# Shaping a minibinder for a Fis-like protein

The target is the putative Fis-like DNA-binding protein of Neisseria meningitidis serogroup B: MPHTLPDISQCIRQNLEQYFKDLNGTEPCGVYDMVLHQVEKPLLVCVMEQCGGNQSKASVMLGLNRNTLRKKLIQHGLL

The starting binder has 82 residues: MTEKEELLELLARLAPNYGPHIEKYIFKYLDRLEEEGSISKEKREELIRKFIRVLEEEDIDNPFLMVRIFNELVEEALEEEQ

Predicted starting complex, target first:
Amino acid sequence: MPHTLPDISQCIRQNLEQYFKDLNGTEPCGVYDMVLHQVEKPLLVCVMEQCGGNQSKASVMLGLNRNTLRKKLIQHGLL
Amino acid sequence: MTEKEELLELLARLAPNYGPHIEKYIFKYLDRLEEEGSISKEKREELIRKFIRVLEEEDIDNPFLMVRIFNELVEEALEEEQ
Repeated sequence: MPHTLPDISQCIRQNLEQYFKDLNGTEPCGVYDMVLHQVEKPLLVCVMEQCGGNQSKASVMLGLNRNTLRKKLIQHGLL
Repeated sequence: MTEKEELLELLARLAPNYGPHIEKYIFKYLDRLEEEGSISKEKREELIRKFIRVLEEEDIDNPFLMVRIFNELVEEALEEEQ
């Protein structure tokens, strides 16, 4: 029986495979930042919602120091 | 301000982490199409304007989708040039 949760690894693979096709042989670059952005933003959104917007609580939950979390929130337009 | 400059400013705002990679892809593709005569300078500017409009109206923050959308716009433009 299939598992009930979507597979993050499969989602990343499928999106990258299609992206490489869409480039039509153009050299891909910046893929690490592209994937990180796509994964990091929803992670931050979900954790901030769980924590009621409390950055100190969210930083503990994420395992990030407070300054790192704040920088990432600004970077993604969540602050 | 040119259409290119407007797109670059938009990507810097919407996609600071990956915008330069999208820029590189788009302009390399447009340069090739114009160099080979597949699109005119006017069509190039029209494509850039259309892409800007889609990104703004749909609030897109997905580099993989940006590339896919741009490719679709190019394909539509090439069909219209016939």

The site spans two target helices, one bearing Tyr19 and Asp22, the other Met34, Gln38 and Lys41, and the loop between them. The binder meets it with helices 2 and 4 and the loops preceding them. All structures and binding outcomes here come from prediction, not measurement. Each round alters the parent sequence, meaning the best design so far.

## The binder's loops and neighboring helices

Round 1 changes tyrosine 18 to glutamine, aspartate 61 to tyrosine and arginine 68 to asparagine. Tyr18 rests on target Met34 and His37, while Asp61 and Arg68 form salt bridges with target Lys41 and Asp22. The likely effect is much weaker predicted binding. No reliable pose emerges, perhaps because both bridges disappear together.

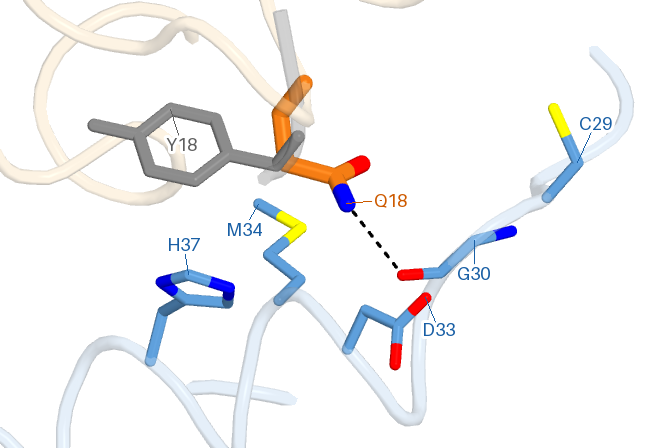
Tyrosine 18 to glutamine near target Met34 and His37, with the old side chain gray, the new orange and target residues blue. Here and below, any dashes link polar atoms that lie close in one sampled model; the description keeps to bonds found in a majority of the models.

Round 2 changes asparagine 17 to leucine, aspartate 61 to glutamine and valine 67 to lysine. Asn17 and Asp61 hydrogen-bond to target His37, and Val67 touches target Tyr19. The prediction here is that the variant binds far worse. Its placement is uncertain; burying a lysine charge could contribute.

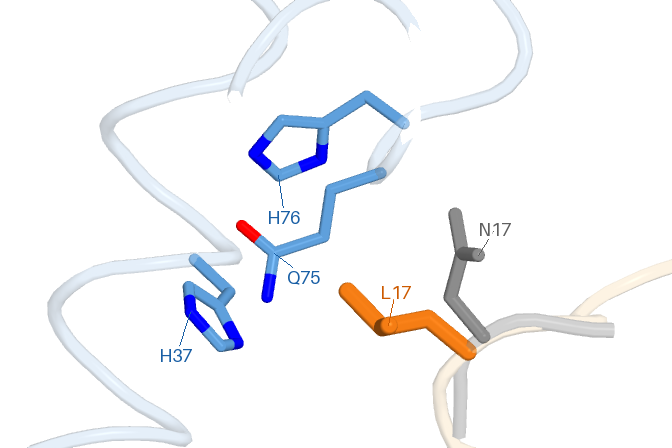
Asparagine 17 to leucine near target His37, Gln75 and His76, with the old binder overlaid on the new pose.

Round 3 changes lysine 28, which grazes target Thr26, to serine. This variant is expected to bind about as well as the parent sequence, which is retained. Serine also just brushes Thr26, suggesting a peripheral position.

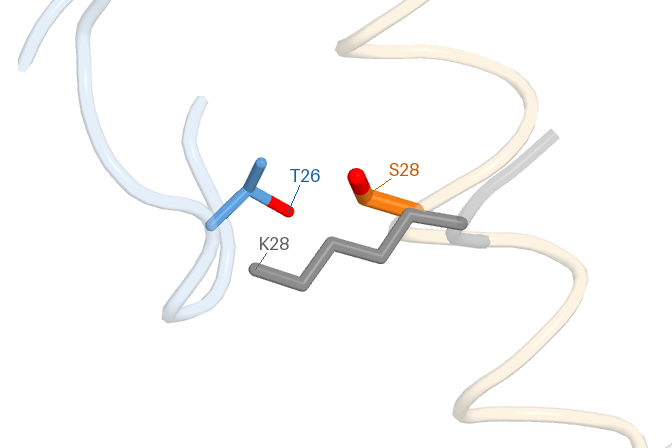
Lysine 28 to serine beside target Thr26.

Round 4 changes tyrosine 18 to asparagine, aspartate 61 to leucine and phenylalanine 64 to tryptophan. Tyr18 and Asp61 both touch target His37; Phe64 nestles among target Leu16, Tyr19, Met34, Val35 and Gln38. Relative to the parent sequence, predicted binding deteriorates sharply. Tryptophan may be too bulky, but without a dependable pose the cause stays open.

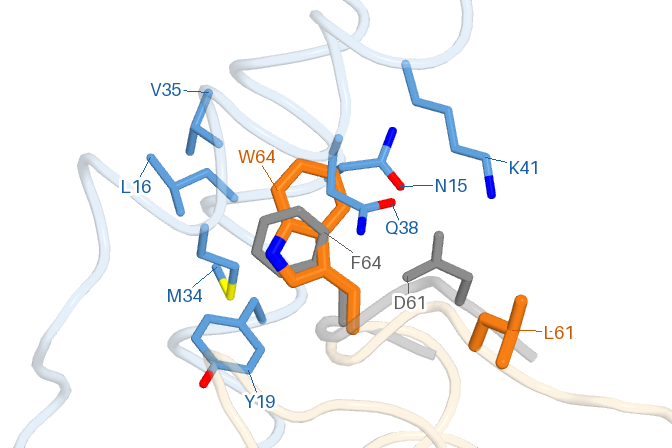
Phenylalanine 64 to tryptophan and aspartate 61 to leucine near target Tyr19, Met34 and Lys41.

## Around target Tyr19 and Asp22

Round 5 changes lysine 24 to arginine and tyrosine 25 to phenylalanine, in helix 2. Lys24 skims target Cys29; Tyr25 touches target Leu23 and Thr26 and hydrogen-bonds to the Asp22 backbone. As a result of the pair, predicted affinity increases, and both are kept. Arg24 bonds to the target's Glu27 backbone, while Phe25 lies against target Asp22, Leu23 and Thr26. The hydroxyl seems dispensable, though either change could explain the gain.

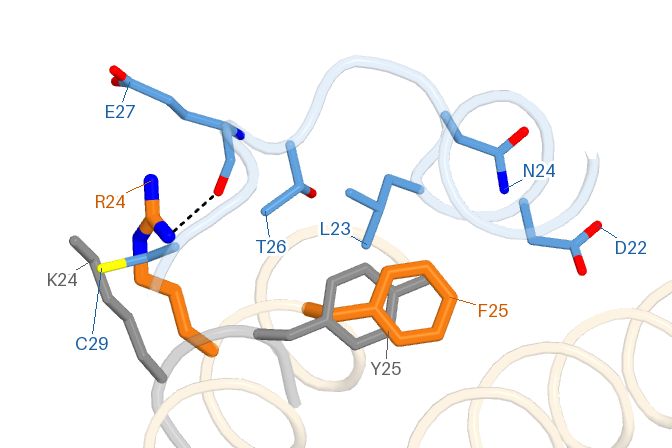
Tyrosine 25 to phenylalanine and lysine 24 to arginine near target Leu23, Thr26 and Glu27.

Round 6 changes tyrosine 29 to threonine and asparagine 71 to aspartate. Tyr29 leans on target Asn24; Asn71 hydrogen-bonds to that residue and the target's Asp22 backbone. The predicted effect is that binding gets weaker. Thr29 makes no lasting contact, and Asp71 sits close to the similarly negative Asp22, so lost packing and repulsion are both plausible causes.

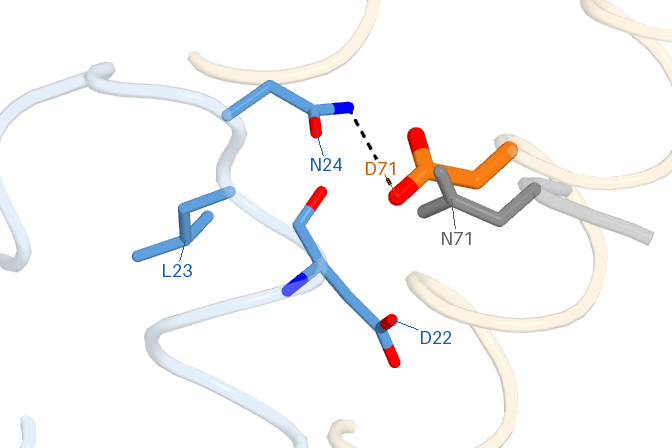
Asparagine 71 to aspartate beside target Asp22 and Asn24.

Round 7 changes phenylalanine 64, in helix 4 against target Leu16, Tyr19 and Met34, to methionine. The upshot is better predicted binding, and Met64 is carried forward. It keeps those partners and trades target Val35 and Gln38 for Asn15, while binder His21 gains a hydrogen bond to Tyr19. A flexible hydrophobic chain may fit here better than a rigid ring.

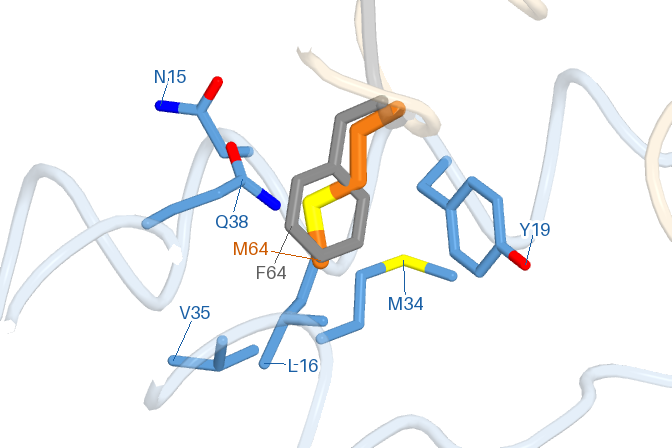
Phenylalanine 64 to methionine among target Asn15, Leu16, Tyr19 and Met34.

Round 8 changes phenylalanine 25, resting on target Leu23 and Thr26, to methionine. The variant is predicted to bind about as tightly as the parent sequence, so Phe25 stays. Methionine touches the same pair, suggesting that nonpolar bulk suffices.

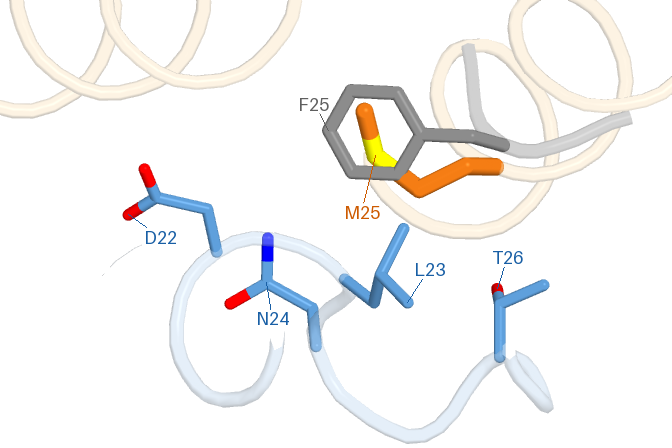
Phenylalanine 25 to methionine near target Leu23 and Thr26.

## Behind the contact surface

Round 9 changes leucine 11 to alanine and leucine 14 to arginine in helix 1, and isoleucine 48 to valine in helix 3. None of the old residues touches the target consistently. Relative to the parent sequence, computed binding improves, and all three are kept. Their replacements also lack steady contacts, so the interface does not explain the gain.

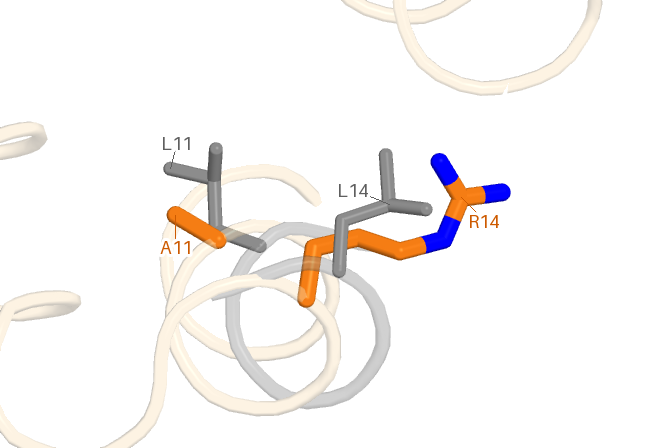
Leucine 11 to alanine and leucine 14 to arginine, with no target residue close enough to draw.

## Along the target's connecting loop

Round 10 changes arginine 32 to threonine, proline 63 to tryptophan and asparagine 71 to lysine. Arg32 bonds to the target's Asn24 backbone, Pro63 sits on target Met34, and Asn71 links target Asp22 and Asn24. With these changes, modelled affinity decreases. Both bonds to Asn24 vanish, and Trp63 only grazes target Met34 and Gln38, perhaps fitting poorly where compact proline sat.

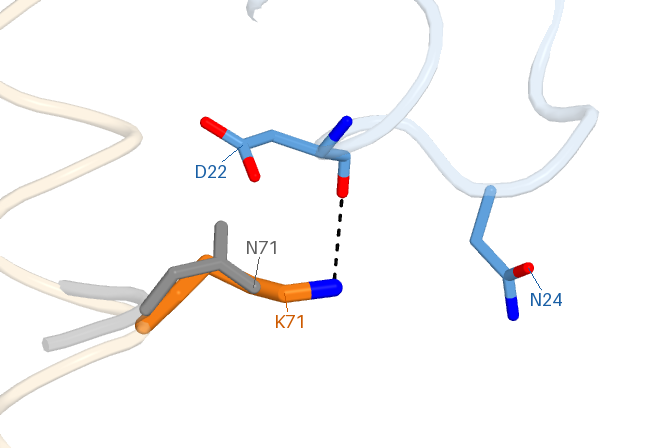
Asparagine 71 to lysine near target Asp22 and Asn24.

Round 11 changes only asparagine 71, hydrogen-bonded to target Asp22 and Asn24, to lysine. Binding is likely neither stronger nor weaker in the model, and Asn71 stays. Lysine still touches Asp22 but makes neither bond, so those bonds appear expendable. This points toward position 32 or 63 in round 10.

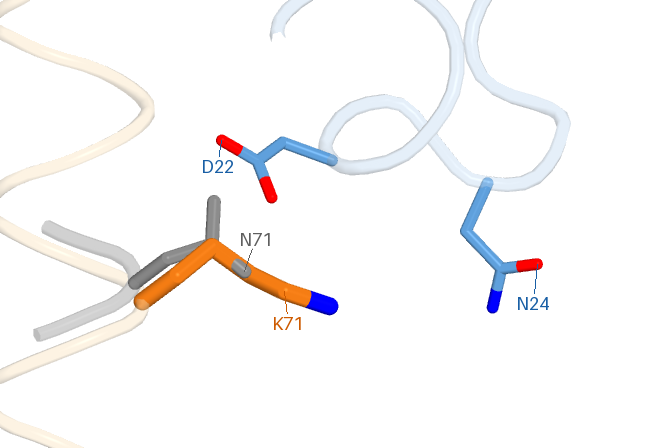
Asparagine 71 to lysine beside target Asp22 and Asn24.

Round 12 changes tyrosine 18 to glutamine and lysine 28 to glutamate. Tyr18 now bonds to the backbone of target Gly30 and Met34, while Lys28 brushes target Thr26. The verdict is about the same predicted binding, and neither change is kept. Binder Gln18 bonds to the target's Cys29 backbone and still touches Met34; Glu28 bonds to Thr26. New bonds may offset lost ones.

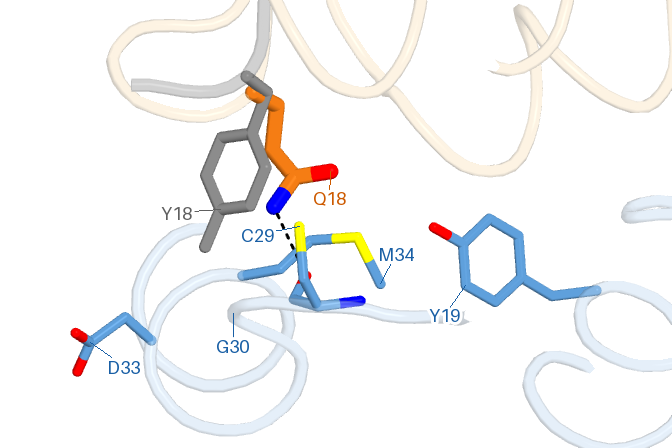
Tyrosine 18 to glutamine near target Cys29, Gly30 and Met34.

Round 13 pairs tyrosine 18 to glutamine with histidine 21 to isoleucine. Tyr18 covers target Gly30 and Met34; His21 bonds to target Tyr19 and touches target Pro28 and Cys29. The variant is expected to bind about as well as the parent sequence, which stands. Glutamine repeats its round 12 contacts, and Ile21 keeps only Cys29, suggesting that the histidine's bond is optional.

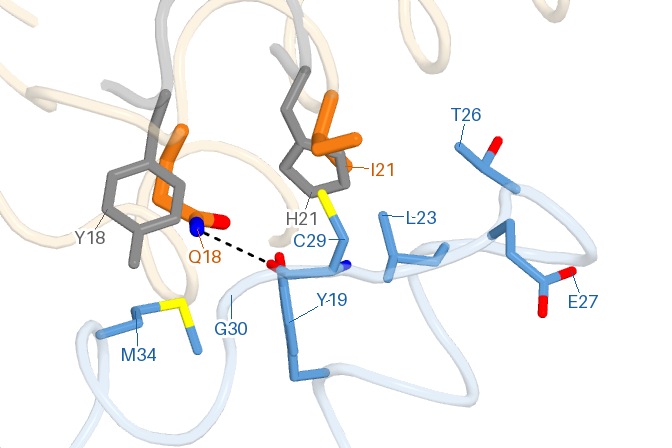
Histidine 21 to isoleucine and tyrosine 18 to glutamine near target Tyr19, Cys29 and Met34.

Round 14 changes arginine 24 to histidine, tyrosine 29 to threonine and arginine 32 to histidine. Arg24 now just grazes target Thr26, while Tyr29 and Arg32 hold target Asn24. Against the parent sequence, predicted binding deteriorates greatly. None of the shorter replacements makes steady contact. Lost reach may matter, but is an incomplete explanation, since round 13 sheds both Asn24 contacts without evident cost.

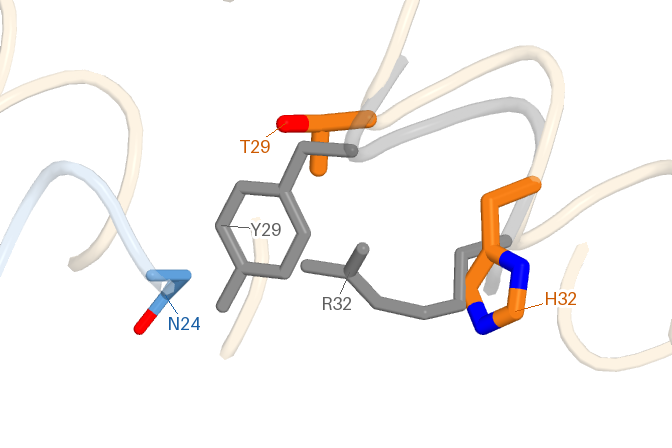
Arginine 32 to histidine and tyrosine 29 to threonine near target Asn24.

## Helix 4 and its entry loop

Round 15 changes asparagine 62, which hydrogen-bonds to target Gln38, to tyrosine. As a result, expected affinity decreases. Tyr62 lies against target Gln38 and Lys41 without that bond, and binder Arg68 loses its bridge to target Asp22. The added packing apparently cannot repay these polar losses.

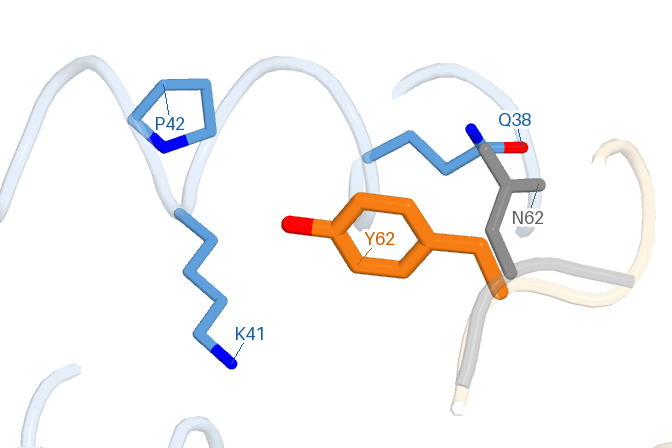
Asparagine 62 to tyrosine near target Gln38, Lys41 and Pro42.

Round 16 changes asparagine 62 to histidine, methionine 64 to threonine and arginine 68 to aspartate. The old residues respectively engage the target's Gln38, its patch around Tyr19, and its Asp22. The likely effect is far weaker predicted binding. No trustworthy pose forms; threonine may underfill the patch, and aspartate may repel Asp22.

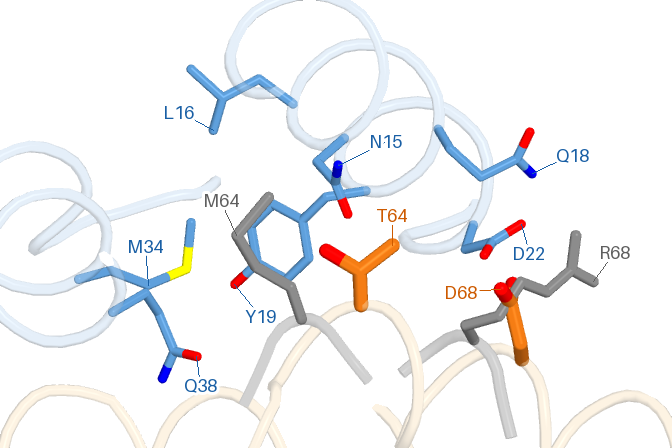
Methionine 64 to threonine and arginine 68 to aspartate near target Tyr19, Asp22 and Met34.

## The whole interface

The best design comes from round 9 and carries Ala11, Arg14, Arg24, Phe25, Val48 and Met64: MTEKEELLELAARRAPNYGPHIERFIFKYLDRLEEEGSISKEKREELVRKFIRVLEEEDIDNPMLMVRIFNELVEEALEEEQ

It is predicted to bind far better than the start, with moderate confidence in its interface.

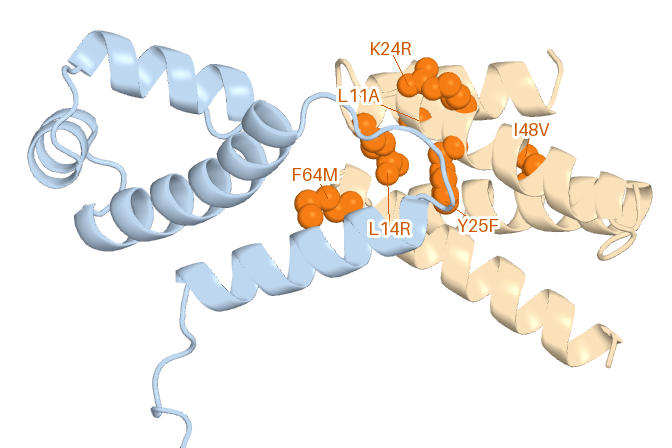
The final complex, with the target pale blue, the binder pale orange and changed side chains as orange spheres.

The predictions favor a nonpolar center: methionine over phenylalanine at binder position 64, flanked by Pro63 and Val67, with phenylalanine or methionine at 25 against target Leu23. Around it, they favor keeping Asp61 opposite target Lys41, Arg68 opposite target Asp22, and Asn62 bonded to target Gln38. Long side chains at 24, 29 and 32 may help reach the target's loop, while glutamine at 18, isoleucine at 21, serine or glutamate at 28 and lysine at 71 appear tolerated.

The predictions disfavor tyrosine at 62. More tentatively, because these changes come only in combinations, they also argue against losing Asp61, placing tryptophan at 63 or 64, putting threonine at 64 or lysine at 67, and facing target Asp22 with a negative charge at 68 or 71.